# Fitting a helical minibinder to a bacterial nitroreductase

A surface rich in arginine and exposed backbone poses a chemical problem: its charges and hydrogen-bonding groups are comfortable in water, and a binder that covers them must offer replacement partners. The site considered here, on a bacterial nitroreductase domain-containing protein, mixes such groups with acidic residues and a small nonpolar patch.

Target sequence: MEVYEAILAKRDRRSYDLSRQVPEDIIDRLLQAGRMAGSSKNEQPIRAIILTDSEIKASLSRCADYSDHLPTSPLVIVLVRFEGSRAFDAGRVAQNIMLAASGLGLDSCPVGVQHDDCARSVLALPDDWIVAMAITLGYPTADADVRARSGERRIAKSDWVKWNQWS

Starting minibinder, 89 residues: SEEGAQAEIEAYEAEVHNDAEDTLDELKGAKNLGDVKELAQEFQEELVAVAKRWQFRSPHPEAFQALIDEIKAMDAEELVELGKELAAR

A model of the two together, with the target as the first chain:
Amino acid sequence: MEVYEAILAKRDRRSYDLSRQVPEDIIDRLLQAGRMAGSSKNEQPIRAIILTDSEIKASLSRCADYSDHLPTSPLVIVLVRFEGSRAFDAGRVAQNIMLAASGLGLDSCPVGVQHDDCARSVLALPDDWIVAMAITLGYPTADADVRARSGERRIAKSDWVKWNQWS
Amino acid sequence: SEEGAQAEIEAYEAEVHNDAEDTLDELKGAKNLGDVKELAQEFQEELVAVAKRWQFRSPHPEAFQALIDEIKAMDAEELVELGKELAAR
Repeated sequence: MEVYEAILAKRDRRSYDLSRQVPEDIIDRLLQAGRMAGSSKNEQPIRAIILTDSEIKASLSRCADYSDHLPTSPLVIVLVRFEGSRAFDAGRVAQNIMLAASGLGLDSCPVGVQHDDCARSVLALPDDWIVAMAITLGYPTADADVRARSGERRIAKSDWVKWNQWS
Repeated sequence: SEEGAQAEIEAYEAEVHNDAEDTLDELKGAKNLGDVKELAQEFQEELVAVAKRWQFRSPHPEAFQALIDEIKAMDAEELVELGKELAAR
């Protein structure tokens, strides 16, 4: 799939085929996609924690407000960042991973982690490292009703674009 | 199976329903034929991209290839009519 087509086709999906594991070679490609994202001054302040353990997934889910799907997701990639770094750099990494996942036949969804002390404890983070976000991933669900759900609405391009100044 | 292929196409159509509504909303602000053609082309690109994603993952890739070929052959007027049909679903 061409890069432009992958961008146009990506949807956030949080229902997966729970009978399918994500192969290690696919995980390696996702990690490479994330690692190749640029960062401010090339500081590379992002690290990835791969979760396949169901108890750790469940524990992390309790640290996030909108995460009911997280404990059963076949793959969870947690992006952590050096405290004081730019959260923007985590966004670049996350988007690279999710677009690469789409091109590899995976669905994915970003998950906000709202309770920092909870998440730091669950993941045993070193001092000065905080959770930036999580990404849930898996192969598309076989459930036809869920697969029939409509995609998200987009604001009109004329509202999204301004030229030179806001007004 | 034929029933499986039909279910795949219906799921695709449900997914692009909101893309169609977005396009129809943008068409309300179109001031000339050039605007309409640009919006139709962007809609066509979105429909094809999503259909290719479905094709890549589907056990029925020939059904999606036929759909992709049909959408690519449409002109702006046909794409606007398709948008109305998809939004009505």

Every complex described here was modelled, and every outcome is a prediction, not a measurement. The binder met the target with its first two helices, and each step was compared with the parent sequence, the best design up to that point.

Step 1. Phe56→Arg replaced a ring on binder helix 2 that rested against the target's Leu104 and Gly105. The modelled interaction got stronger, and the mutation was kept. Arg56 lay against target Met1 instead, suggesting that a long, flexible side chain with a polar tip suited this spot.

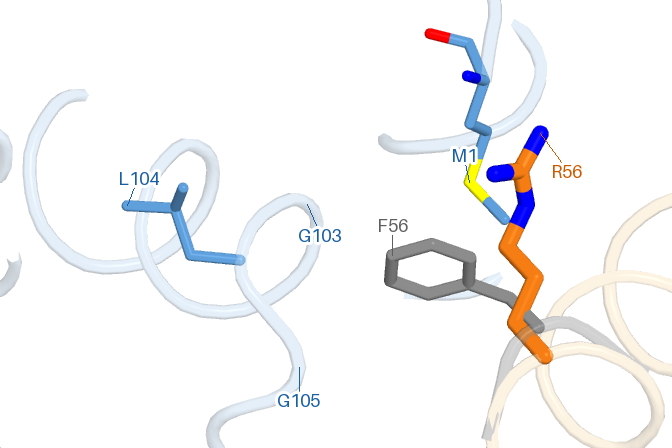
Phe56→Arg near target Met1, Leu104 and Gly105, with the old side chain gray, the new one orange and target residues blue. In every panel, a dashed line is a polar contact in that particular model; the text counts only contacts that most of the models share.

Step 2. Val50→Met lengthened a helix 2 residue that only grazed target Leu8, Ala9 and Arg11. It was predicted to impair binding, so valine stayed. Methionine settled against Ala9 and Arg11, but the binder's Arg53 and Arg57 lost hydrogen bonds to the target backbone. The extra bulk may have displaced them.

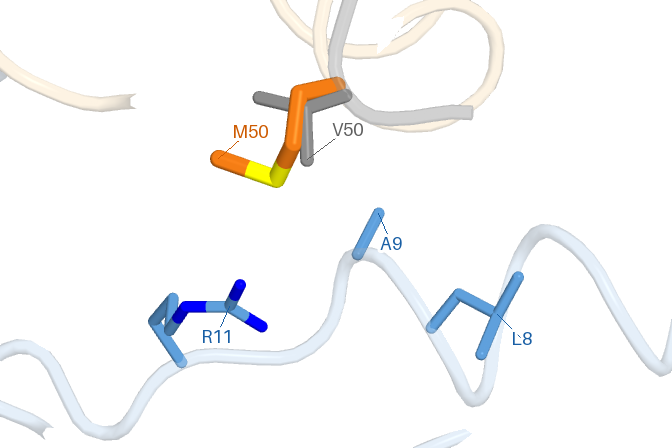
Val50→Met beside target Leu8, Ala9 and Arg11.

Step 3. Glu26→Asp and Glu45→Asp shortened two acids, the first touching target Ala156 from helix 1, the second skimming Tyr4 and Leu8 from helix 2. The modelled interaction became much stronger, and both entered the parent sequence. Asp26 lay against target Lys157 and hydrogen-bonded to its backbone, Asp45 remained marginal, and binder Asn18 gained contacts with target Ser150. Helix 1 may have seated more snugly, though neither mutation can be credited alone.

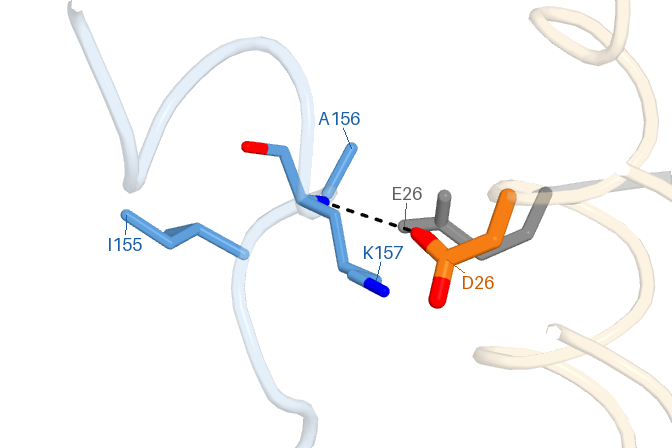
Glu26→Asp beside target Ile155, Ala156 and Lys157.

Step 4. Asp19→Phe put a ring where helix 1 had a salt bridge with target Arg11. Predicted binding weakened, and the aspartate was retained. Phenylalanine leaned on the same arginine, but that contact probably could not repay the lost charge pairing.

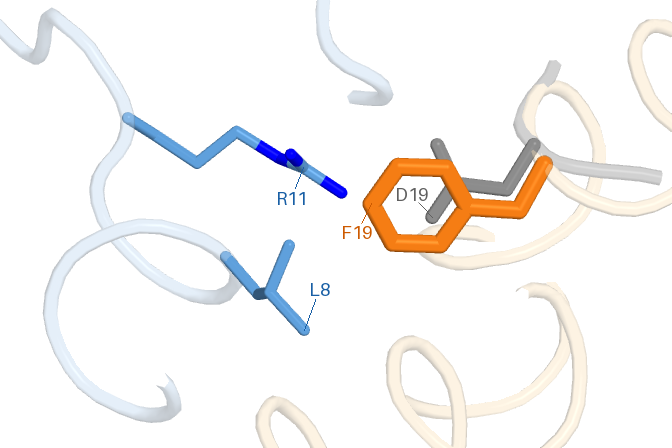
Asp19→Phe with target Leu8 and Arg11.

Step 5. Ala49→Val and Arg56→Glu came together on helix 2. The alanine had touched target Glu5 and Leu8, while the arginine, in this comparison, hydrogen-bonded to the backbone of target Gly103. The pair was predicted to impair binding severely and was dropped. Val49 touched Glu5 and Ala9, and Glu56 found no stable partner. Crowding, charge reversal or both could have been responsible.

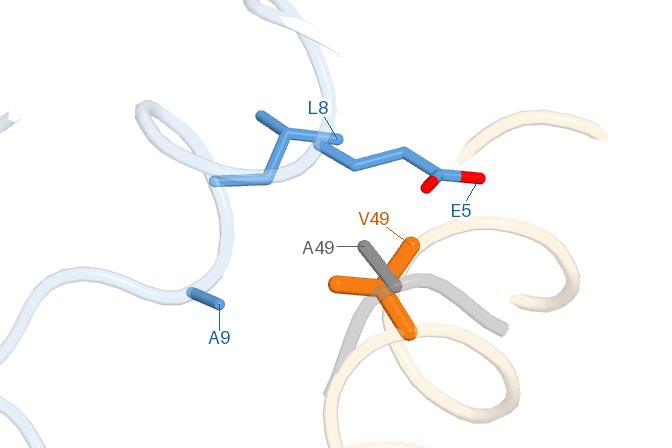
Ala49→Val against target Glu5, Leu8 and Ala9.

Step 6. Trp54→Val removed a broad helix 2 ring that lay against target Arg147. The modelled interaction got weaker, leaving the parent sequence unchanged. Valine made no lasting target contact. Aromatic faces pair well with arginine's flat, charged tip, and valine presumably lacked both the surface and the reach.

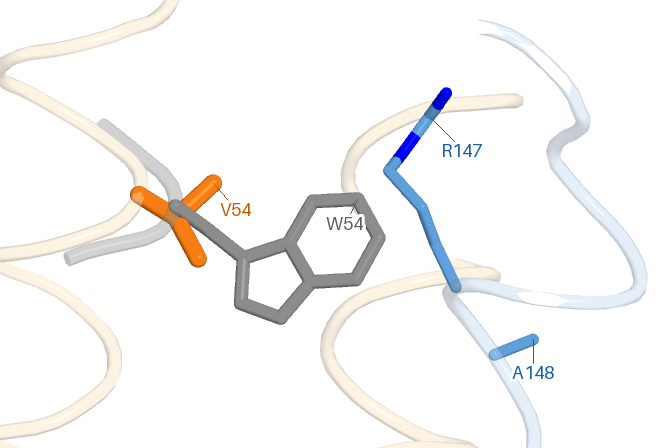
Trp54→Val near target Arg147 and Ala148.

Step 7. Arg57→Lys altered a helix 2 residue that formed a salt bridge with target Asp107, touched Gly105 and Pro140, and hydrogen-bonded to the Ser102 backbone. Predicted binding fell sharply, so arginine stayed. Lysine preserved the salt bridge and packing but not the hydrogen bond. Positive charge alone seemed insufficient here, perhaps because arginine's forked tip can serve several acceptors across a wider span.

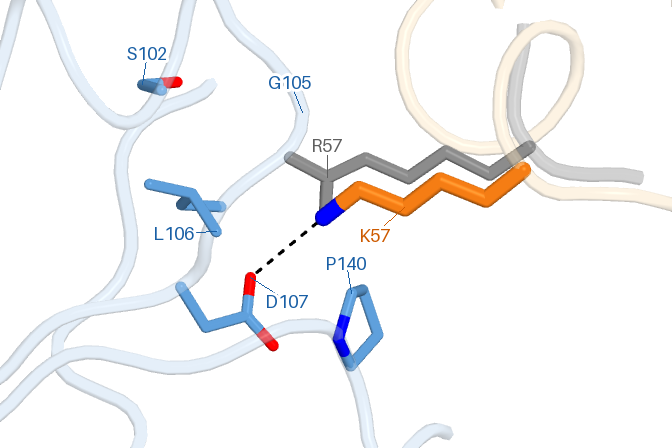
Arg57→Lys among target Ser102, Gly105, Asp107 and Pro140.

Step 8. Asn18→Asp was paired with Trp54→Tyr. On helix 1, the asparagine had hydrogen-bonded to target Ser150 and Gly151 and touched Arg153; the tryptophan had rested on Arg147. The modelled interaction weakened, and neither mutation was kept. Asp18 bonded to the backbone of Gly151 and Glu152 but lost Ser150, while Tyr54 scarcely reached Arg147. Either loss might explain the result.

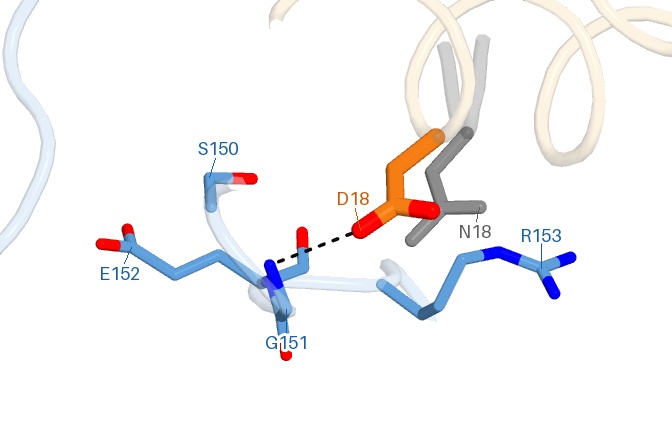
Asn18→Asp along target residues Ser150 to Arg153.

Step 9. Asn18→Ser and Glu21→Asp shortened that same loop-binding asparagine and a helix 1 acid that here only brushed target Arg153. Together they were predicted to impair binding and were set aside. Asp21 rested against Arg153, but Ser18 made only glancing contact with the loop, probably being too short to reproduce asparagine's hydrogen bonds.

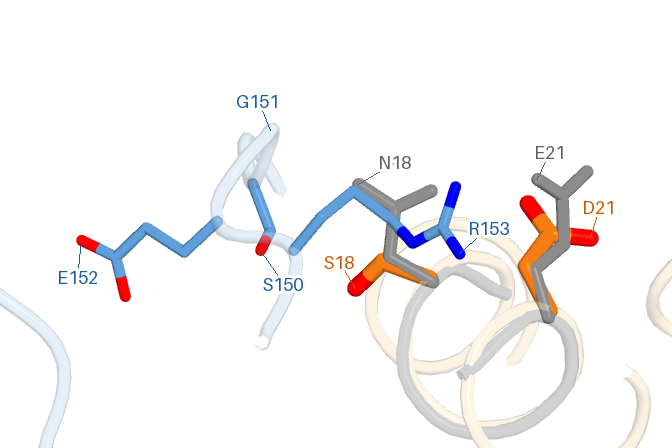
Asn18→Ser and Glu21→Asp beside target residues Ser150 to Arg153.

Step 10. Glu46→Ile exchanged a helix 2 acid lying against target Leu8 for a branched hydrocarbon. This was predicted to improve binding, and it joined the parent sequence. Isoleucine touched the same leucine and likely made a better nonpolar partner, even though binder Glu15 lost its salt bridge with target Arg11.

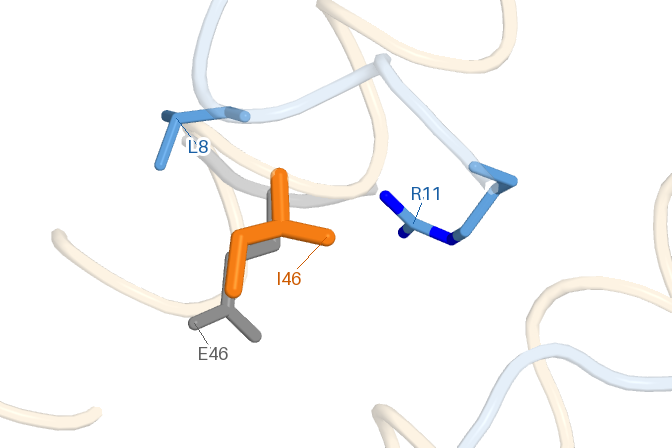
Glu46→Ile next to target Leu8 and Arg11.

Step 11. Ala14→Gln enlarged a helix 1 residue that touched target Ala148 and bonded through its own backbone to Ser150. Predicted binding was essentially unchanged, so alanine remained. Glutamine still touched Ala148, as did the binder's Glu15 and Trp54 now, but backbone hydrogen bonds to the target loop were lost. Gains and losses may have cancelled.

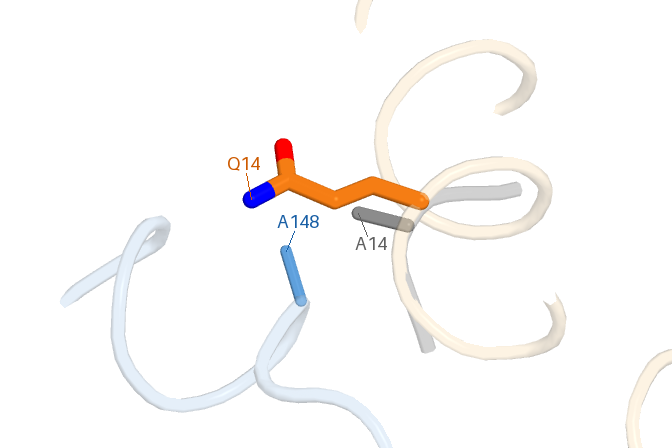
Ala14→Gln beside target Ala148.

Step 12. Val16→Lys placed a charge at a helix 1 position with only faint contact to target Ser150. The modelled interaction got much weaker, and the mutation was discarded. The variant could not be placed reliably on the target, so contacts offer no explanation. Valine may support the binder's own fold, or lysine may be unwelcome near so many target arginines.

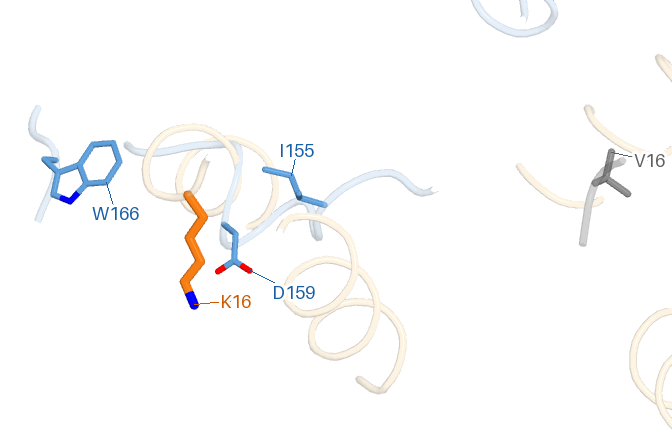
Val16→Lys laid onto the earlier design's pose, with target Ile155, Asp159 and Trp166.

Step 13. Arg53→Tyr changed a helix 2 residue that touched target Ala9 and hydrogen-bonded to its backbone. The modelled interaction held about level, and the parent sequence kept arginine. Tyrosine lay against target Arg13 and hydrogen-bonded to it and to Asp107, apparently trading one workable set of polar contacts for another.

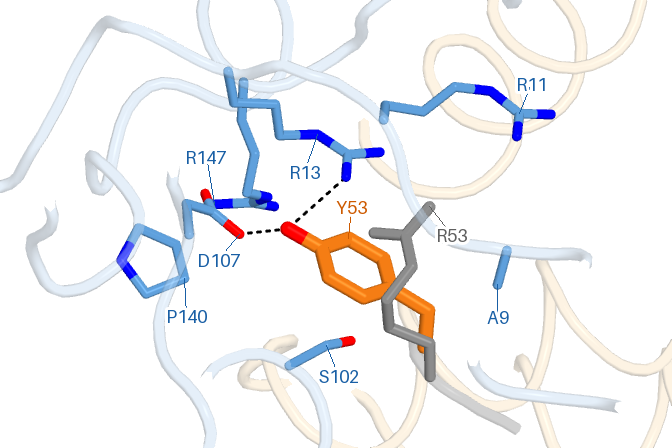
Arg53→Tyr among target Ala9, Arg11, Arg13 and Asp107.

Step 14. Asn18→Gln lengthened the amide bonded to target Ser150 and Gly151, while Arg53→Met replaced the arginine bonded to target Ala9. Binding was predicted to suffer greatly, and both were dropped. Gln18 touched Gly151 and Arg153, and Met53 touched target Met1 and Ala9, but neither made hydrogen bonds. Packing was probably a poor substitute, although the two effects cannot be separated.

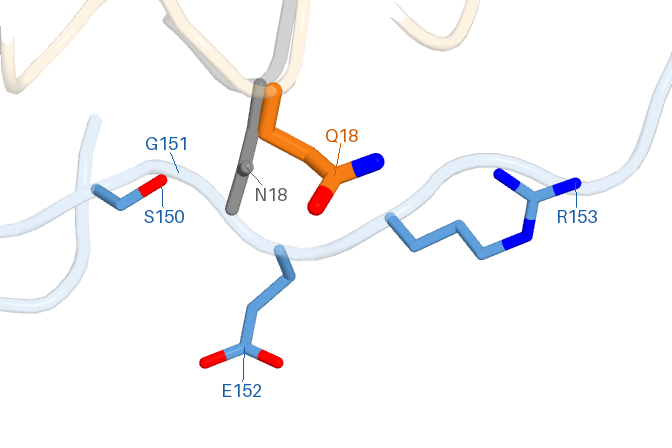
Asn18→Gln along target residues Ser150 to Arg153.

Step 15. Arg53→Ile swapped the same partner of target Ala9 for a shorter, branched side chain. The modelled interaction became far weaker, so arginine again stayed. No dependable bound arrangement emerged. Since tyrosine was tolerated, this position may need reach and a hydrogen-bonding tip more than it needs a charge.

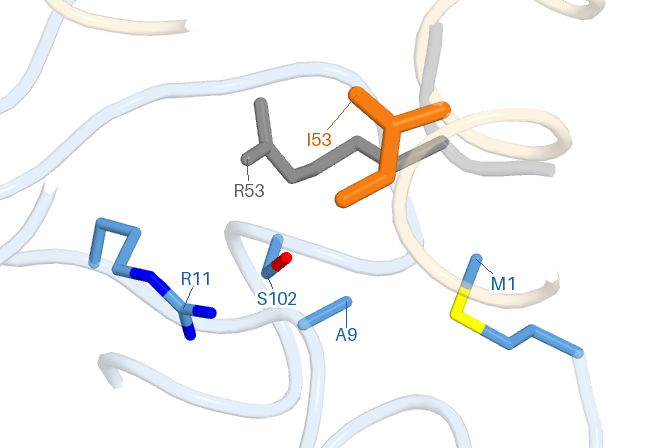
Arg53→Ile laid onto the earlier design's pose, with target Met1, Ala9, Arg11 and Ser102.

Step 16. Arg56→Ile replaced the arginine resting on target Met1. It was predicted to impair binding and was not carried forward. Isoleucine only skimmed target Met1, Gly103 and Gly105, and binder Glu8 lost its salt bridge with target Arg147. As with the original phenylalanine, a nonpolar side chain seemed less suitable here than arginine.

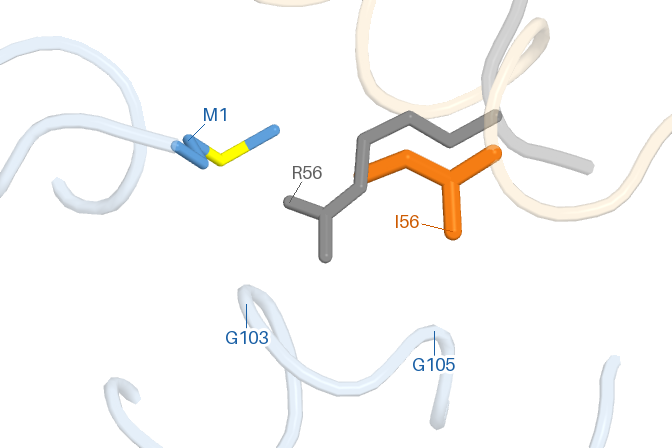
Arg56→Ile near target Met1, Gly103 and Gly105.

Step 17. Glu21→Leu removed a helix 1 acid that, in the current parent sequence, formed a salt bridge with target Arg153. Predicted binding stayed about the same, and glutamate was retained. Leucine lay against Arg153, whose charge was probably already satisfied by the binder's Asp22 and Asp25.

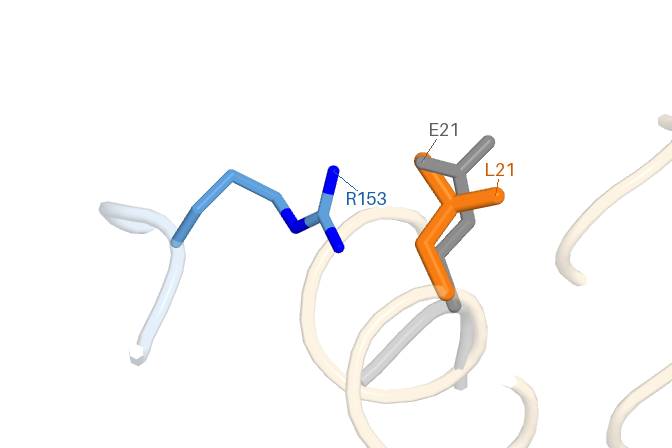
Glu21→Leu beside target Arg153.

The best design overall was the one from step 10, carrying Glu26→Asp, Glu45→Asp, Glu46→Ile and Phe56→Arg. Its interface was modelled with confidence, and its predicted binding was much stronger than that of the starting design.

Final sequence: SEEGAQAEIEAYEAEVHNDAEDTLDDLKGAKNLGDVKELAQEFQDILVAVAKRWQRRSPHPEAFQALIDEIKAMDAEELVELGKELAAR

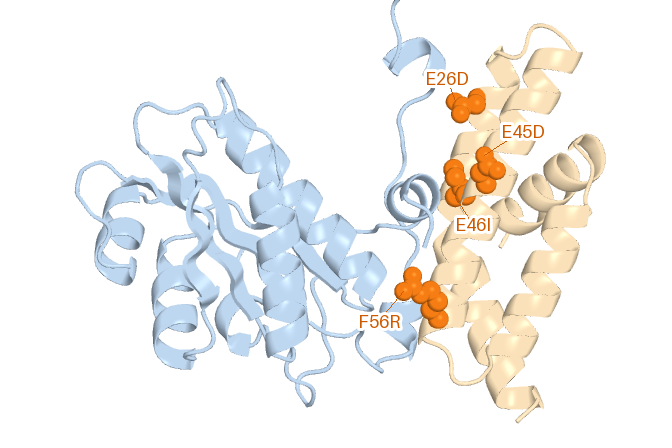
The whole final complex, with the target pale blue, the binder pale orange and side chains that differ from the start as orange spheres.

Against this target, the predictions favor a binder that meets the basic residues with acids: binder Glu8 with target Arg147, Glu15 with Arg13, Asp19 with Arg11, Asp22 and Asp25 with Arg153, and Glu38 and Glu42 with Lys157. Of these, only Asp19 was tested directly. They also favor aspartates at binder positions 26 and 45, judged as a pair, and Asn18 against the target's Ser150 and Gly151, although its replacements always came with another mutation. Binder positions 14 and 21 appear to allow some freedom.

On binder helix 2, the predictions favor nonpolar Ile46 against target Leu8, a broad Trp54 ring against target Arg147, a long hydrogen-bonding side chain at 53, and arginine at 56 and especially 57, where it engages both target Asp107 and nearby backbone. They argue against lysine at 16 or 57, phenylalanine at 19, methionine's extra bulk at 50, branched hydrocarbons at 53, 54 or 56, and the combination of Val49 with Glu56.